Q: The target is a DUF6965 domain-containing protein from Bacteroides: MAQHTYDEESVQELLGWAKKMLETKNYPTEKYQVNACTSIIDGKLYLESLISMISKNWENPTFHPTIEQLWEYREKWEGQKE

The starting binder is an antibody Fv: VH: QVQLQESGPGLVKPSETLSLTCTVSGFSINVNMWHWVRQAPGKGLEWLGVIFDNGFTEYNTPFTSRLTISVDTSKNQFSLKLSSVTAADTAVYYCARHDTGAFDHWGQGTLVTVSS VL: EIVLTQSPDFQSVTPKEKVTITCRASQSVGSYLHWYQQKPDQSPKLLIKHASTLESGIPSRFSGSGSGTDFTLTINSLEAEDAATYYCQQSYKYPFTFGQGTKLEIK

In silico complex, binder last:
Amino acid sequence: MAQHTYDEESVQELLGWAKKMLETKNYPTEKYQVNACTSIIDGKLYLESLISMISKNWENPTFHPTIEQLWEYREKWEGQKE
Amino acid sequence: QVQLQESGPGLVKPSETLSLTCTVSGFSINVNMWHWVRQAPGKGLEWLGVIFDNGFTEYNTPFTSRLTISVDTSKNQFSLKLSSVTAADTAVYYCARHDTGAFDHWGQGTLVTVSS
Amino acid sequence: EIVLTQSPDFQSVTPKEKVTITCRASQSVGSYLHWYQQKPDQSPKLLIKHASTLESGIPSRFSGSGSGTDFTLTINSLEAEDAATYYCQQSYKYPFTFGQGTKLEIK
Repeated sequence: MAQHTYDEESVQELLGWAKKMLETKNYPTEKYQVNACTSIIDGKLYLESLISMISKNWENPTFHPTIEQLWEYREKWEGQKE
Repeated sequence: QVQLQESGPGLVKPSETLSLTCTVSGFSINVNMWHWVRQAPGKGLEWLGVIFDNGFTEYNTPFTSRLTISVDTSKNQFSLKLSSVTAADTAVYYCARHDTGAFDHWGQGTLVTVSS
Repeated sequence: EIVLTQSPDFQSVTPKEKVTITCRASQSVGSYLHWYQQKPDQSPKLLIKHASTLESGIPSRFSGSGSGTDFTLTINSLEAEDAATYYCQQSYKYPFTFGQGTKLEIK
């Protein structure tokens, strides 16, 4: 559900969360498949790549799907911890 | 070394489906945006569409009914299918990637000719 | 759709001269305008990203400027190897679009 804003404050808060996850090593360490019903990702690489792309491009509307990828990742991660 | 390589049939009959695959090597397909661009002989570049690693797609307006782009992360590949082709679809097809909106990596291109 | 119009379509140029190519967008693209060089039978090569940022490995004689709707690619002191077709491209709004191209030849 895309109810997020793309302003600087919202994006920096999301990036701050992702950077904290990297710092604290809170990510999957196994390879995960992406886009085949379940995610298969290298969790560190995935977060690093999203942080890099979003940091460079958040003002560009064509990167909104990339920002949504990180929002979706965060929502899934936080839902699991509850 | 990061490389993109197109593959598929170079000749397709009118009304059939053009199918191409881009194989990515030297890095993982699982984050960046993956694009198809084509160039008719002697003409300019035409953007066809993009797929994100989560399956989100955007297609150029003339192609929305005929174009499908898909990704296979297990093979580090993404693909293009263009249905109901005509001679106007004869072109060199390139796969490309960007992390900044600018295409910093391109395949070598593959010519697809639509002919009877 | 954002239309990018390049000028000129074609230019024959003497080595060592300064070459200017322009790209005009039908609506603002901010700084999300990029420049490519394409030689015959080759893939396009990124020269300038985000209006003015030189891509790694590109000679410093290439530069870009502009924002919004008006952009310029400049080649200071043209070399023979710069004979090619040049394209601008915007990544601000889908569909991504390219200019029609500017072909440079050496006199």

Where do they meet?

A: The site spans helical residues including Y46, S49, K56, N57, P61, T62, F63, P65 and Q69, and loop residues such as N60. Target residues have no prefix, while H: and L: mark the binder's heavy and light chains, each numbered sequentially. All structures and binding changes here are computational predictions, not observations. Each mutant is built on and compared with the reference, the best design so far.

Q: What does L:Y92E do? This CDR-L3 tyrosine rests against P61.

A: Computed binding goes down, and no reliable pose emerges. A charged glutamate is probably a poor partner for proline's nonpolar ring.

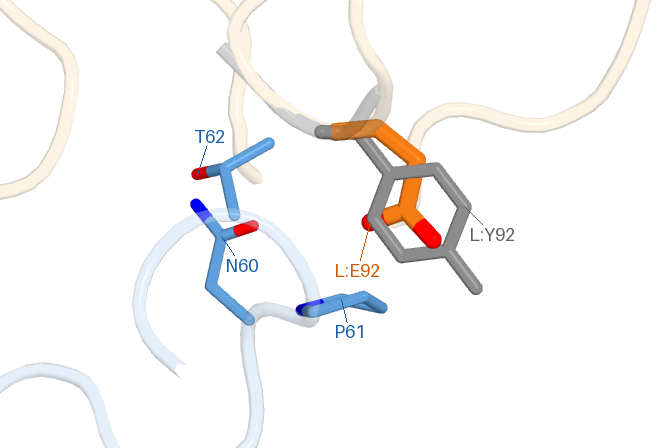
L:Y92E is overlaid on the reference pose near N60, P61 and T62, with the old side chain gray, the new one orange and target residues blue. The close-ups each come from a single predicted structure, whose polar contacts are dashed; the text counts only contacts that most of the models share.

Q: And H:D53P, in CDR-H2, where aspartate hydrogen-bonds to Q69?

A: Computed binding goes up, making this the reference. Proline packs against Q69, H:N54 trades its Q69 contact for a hydrogen bond to the P65 backbone, and H:T100 meets K56. Shedding a negative charge near the helix bearing E68 and E72 may help.

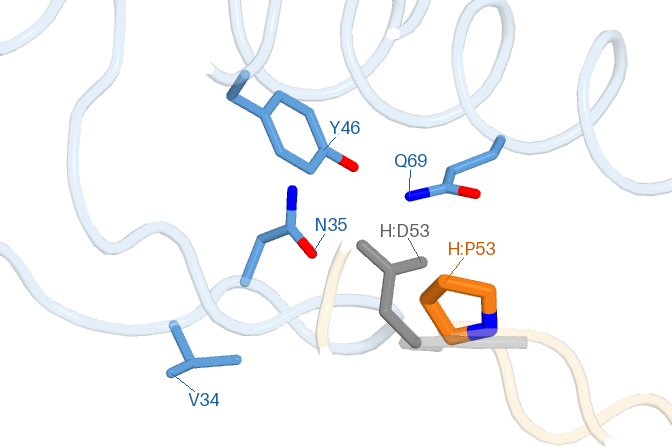
H:D53P is shown with V34, N35, Y46 and Q69.

Q: In CDR-H1, H:N30 grazes I41, Y46 and Q69. What about H:N30S?

A: Computed binding holds steady, so the reference stays. Serine makes a backbone hydrogen bond to Q69, apparently without net benefit.

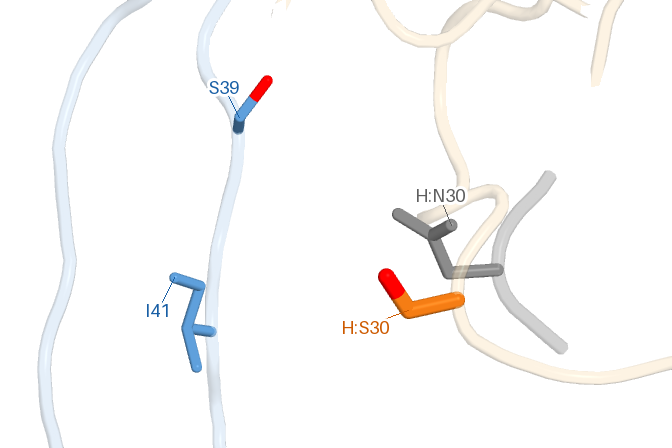
H:N30S is shown with S39 and I41.

Q: What about H:H98W+L:H50I? The first histidine lies against F63, and the second brushes N57.

A: The pair sends computed binding down. Both new residues keep those contacts, but H:M33 loses its packing on M53. The bulkier tryptophan might disturb its neighbors, though neither mutation can be blamed alone.

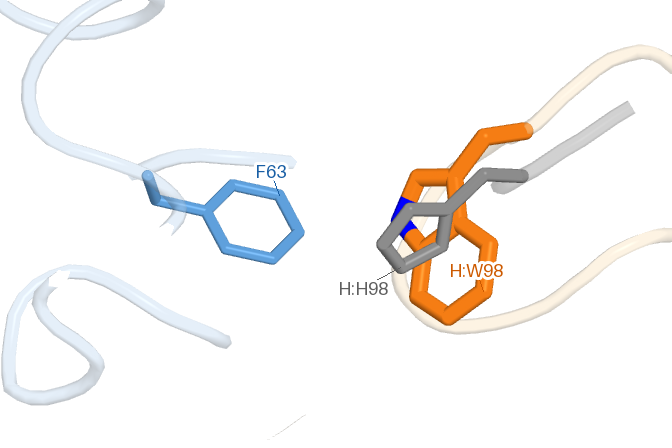
H:H98W is shown with F63.

Q: H:D99, in CDR-H3, forms a salt bridge with K56 in the starting design but only skims F63 in the reference. How does H:D99N fare?

A: Computed binding goes down sharply, and the binder cannot be placed with confidence. The reference's contacts don't explain so large a loss, though the charge may still matter.

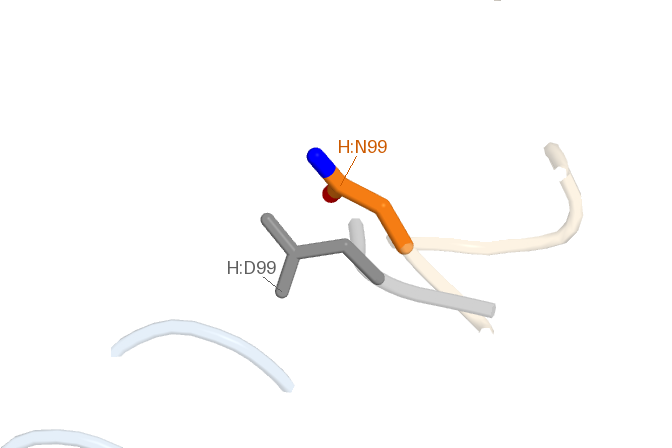
H:D99N is overlaid on the reference pose, with no target residue close enough to draw.

Q: Next door, H:T100 packs against K56 and makes a backbone hydrogen bond to N57. What happens with H:T100R?

A: Computed binding goes far down, leaving the pose uncertain. A long, positive arginine could crowd this spot and repel K56.

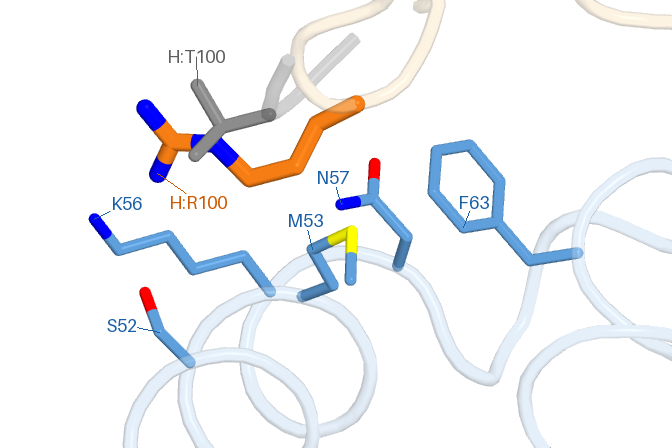
H:T100R is overlaid on the reference pose near M53, K56 and N57.

Q: What about H:F56S, replacing a CDR-H2 ring that leans on P65?

A: Computed binding is about unchanged, and the reference stays. Serine makes no lasting contact, H:M33, H:N54 and H:T100 each lose one, and L:K49 approaches the like-charged K56. These shifts don't explain the tolerance.

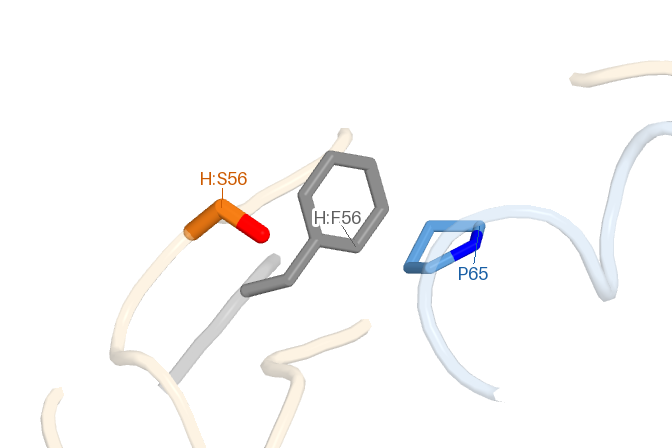
H:F56S is shown with P65.

Q: And H:P53A, where proline sits against Q69?

A: Computed binding stays level, so proline is kept. Alanine hardly reaches Q69, suggesting that the earlier gain owes more to removing aspartate than to proline's packing or rigidity.

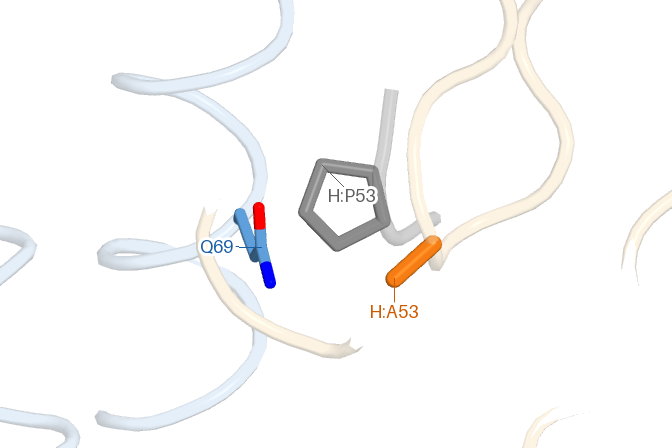
H:P53A is shown with Q69.

Q: In CDR-L1, L:Y32 lies against N60. What does L:Y32D do?

A: It takes computed binding down steeply, with no dependable pose. Aspartate probably cannot replace the ring's broad packing surface, and it brings negative charge near E59.

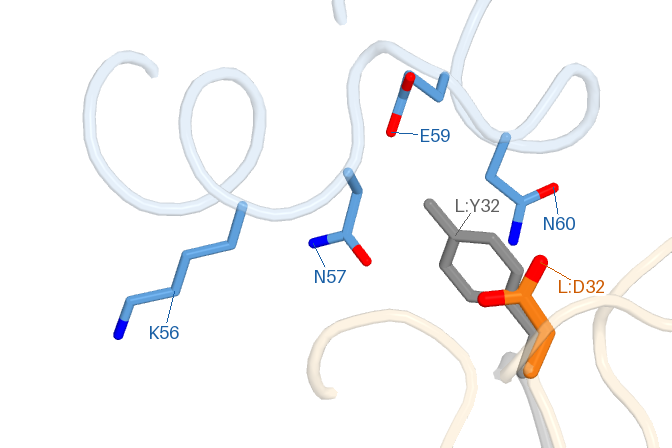
L:Y32D is overlaid on the reference pose near N57, E59 and N60.

Q: And L:Y32E, at that same N60 contact?

A: Again computed binding goes far down and the pose is unresolved. Extra length is no remedy, which fits either a need for the ring or an intolerance of acids.

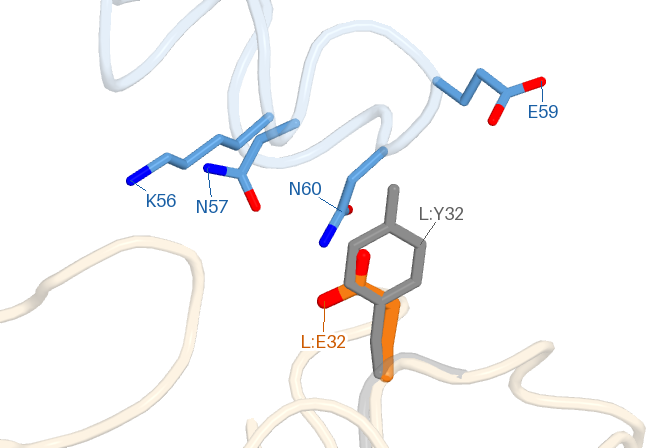
L:Y32E is overlaid on the reference pose near N57, E59 and N60.

Q: L:G30, in the same loop, has no stable target contact. How does L:G30R fare?

A: Computed binding goes up, and this mutant becomes the reference. Arginine forms a salt bridge with E59, so its reach and complementary charge likely account for the gain.

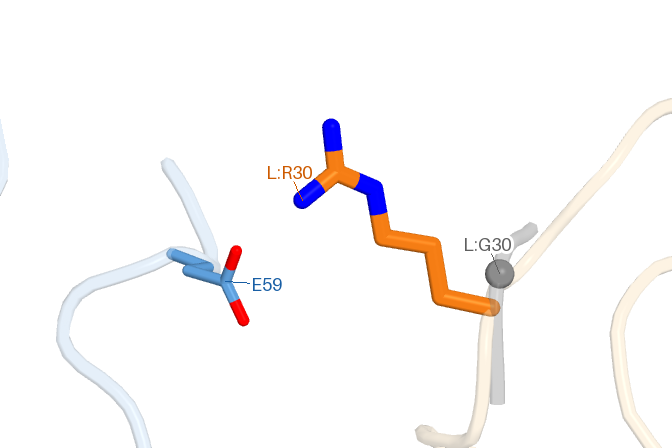
L:G30R is shown with E59.

Q: H:T100 now nestles against S52, M53 and K56, keeping its backbone bond to N57. What about H:T100L?

A: Computed binding goes down heavily, with no trustworthy pose. Leucine is uncharged, so excess size is a likelier common cause than charge for this loss and the one with H:T100R.

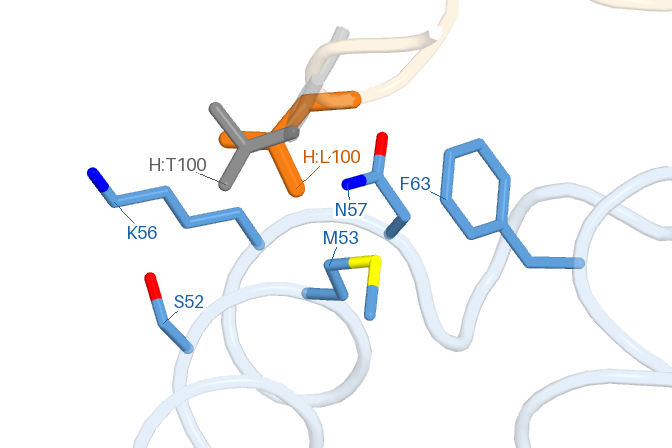
H:T100L is overlaid on the reference pose near S52, M53 and K56.

Q: In CDR-L3, L:Y94 packs against T62 and hydrogen-bonds to its backbone. What does L:Y94R do?

A: Computed binding goes down a long way, and the placement is uncertain. Flexible arginine presumably cannot reproduce a rigid ring that both packs and positions a hydroxyl.

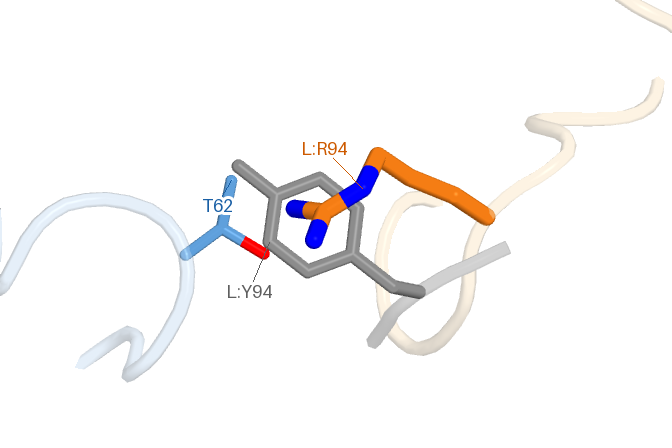
L:Y94R is shown with T62.

Q: What about H:T100I+L:Y32H? The threonine still meets S52, M53, K56 and N57, while the tyrosine covers N57 and N60.

A: Together they drive computed binding far down, and no clear pose results. Both positions are sensitive in single mutants, so either mutation or both could be responsible.

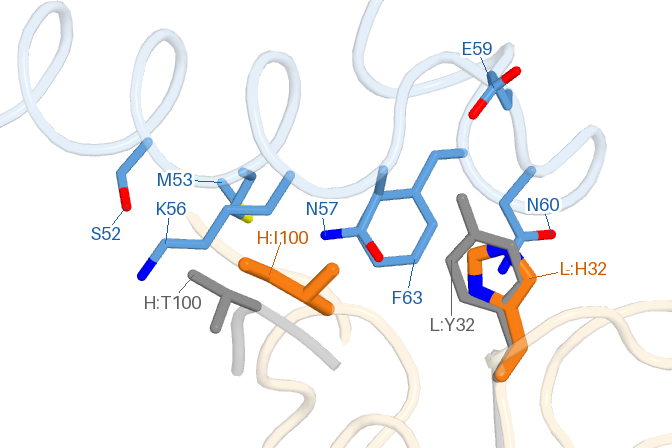
H:T100I+L:Y32H is overlaid on the reference pose near M53, K56, N57 and N60.

Q: H:G101, in CDR-H3, only brushes N57. What happens with H:G101V?

A: Computed binding goes up, giving a new reference. Valine also just grazes N57, but L:Y32 gains a hydrogen bond to N57 as L:H50 loses one. H:V31 gains packing on S49, while H:T100 leaves S52 and M53. The benefit may be indirect, through a changed loop shape.

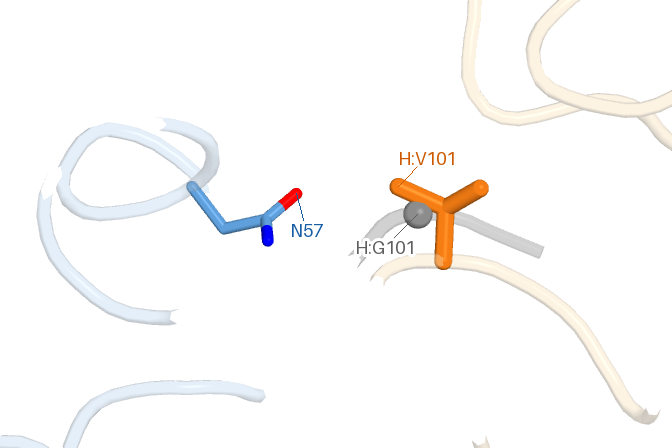
H:G101V is shown with N57.

Q: And H:V31F+H:G55E? The CDR-H1 valine touches Y46 and S49, and the CDR-H2 glycine has no persistent contact.

A: With both, computed binding goes up, and they join the reference. Phenylalanine reaches L45 as well as Y46 and S49, glutamate finds no steady partner, and H:T100 loses its K56 and N57 contacts. Wider hydrophobic packing is a plausible reason, but neither mutation's effect is isolated.

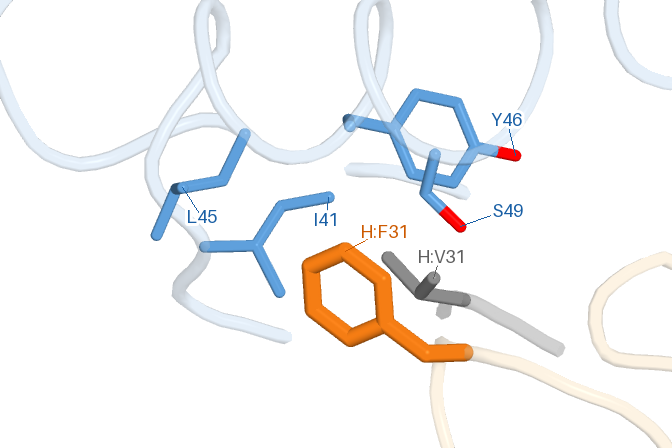
H:V31F is shown with I41, L45, Y46 and S49.

Q: Which design ranks best overall?

A: The one carrying H:V31F+H:D53P+H:G55E+H:G101V+L:G30R. Its computed binding is far above the start's, and its interface is predicted with moderate confidence. Its sequence is: VH: QVQLQESGPGLVKPSETLSLTCTVSGFSINFNMWHWVRQAPGKGLEWLGVIFPNEFTEYNTPFTSRLTISVDTSKNQFSLKLSSVTAADTAVYYCARHDTVAFDHWGQGTLVTVSS VL: EIVLTQSPDFQSVTPKEKVTITCRASQSVRSYLHWYQQKPDQSPKLLIKHASTLESGIPSRFSGSGSGTDFTLTINSLEAEDAATYYCQQSYKYPFTFGQGTKLEIK

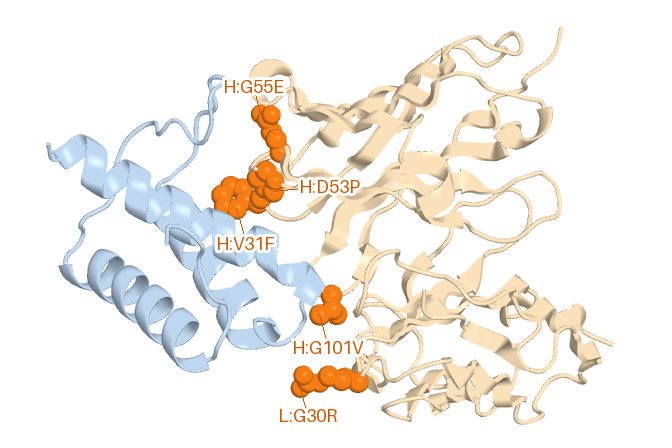
The final complex has the target pale blue, the binder pale orange and side chains that differ from the start as orange spheres.

Q: So what does this target want from a binder?

A: The predictions favor light-chain tyrosines along the stretch from N57 to T62: L:Y32 on N57 and N60, L:Y92 on P61 and L:Y94 on T62. Beside them, they favor a long, positive L:R30 facing E59.

In CDR-H3 they favor acidic H:D99, compact H:T100 and valine over glycine at H:101, although none has a firm target contact in the final model. H:53 does better small and uncharged, as proline or alanine. An aromatic H:F31 over L45, Y46 and S49 is favored, at least alongside H:E55, while H:30 and H:56 tolerate serine.

They disfavor acids at L:32 and L:92, aspartate at H:53, arginine at L:94, asparagine at H:99 and larger side chains at H:100.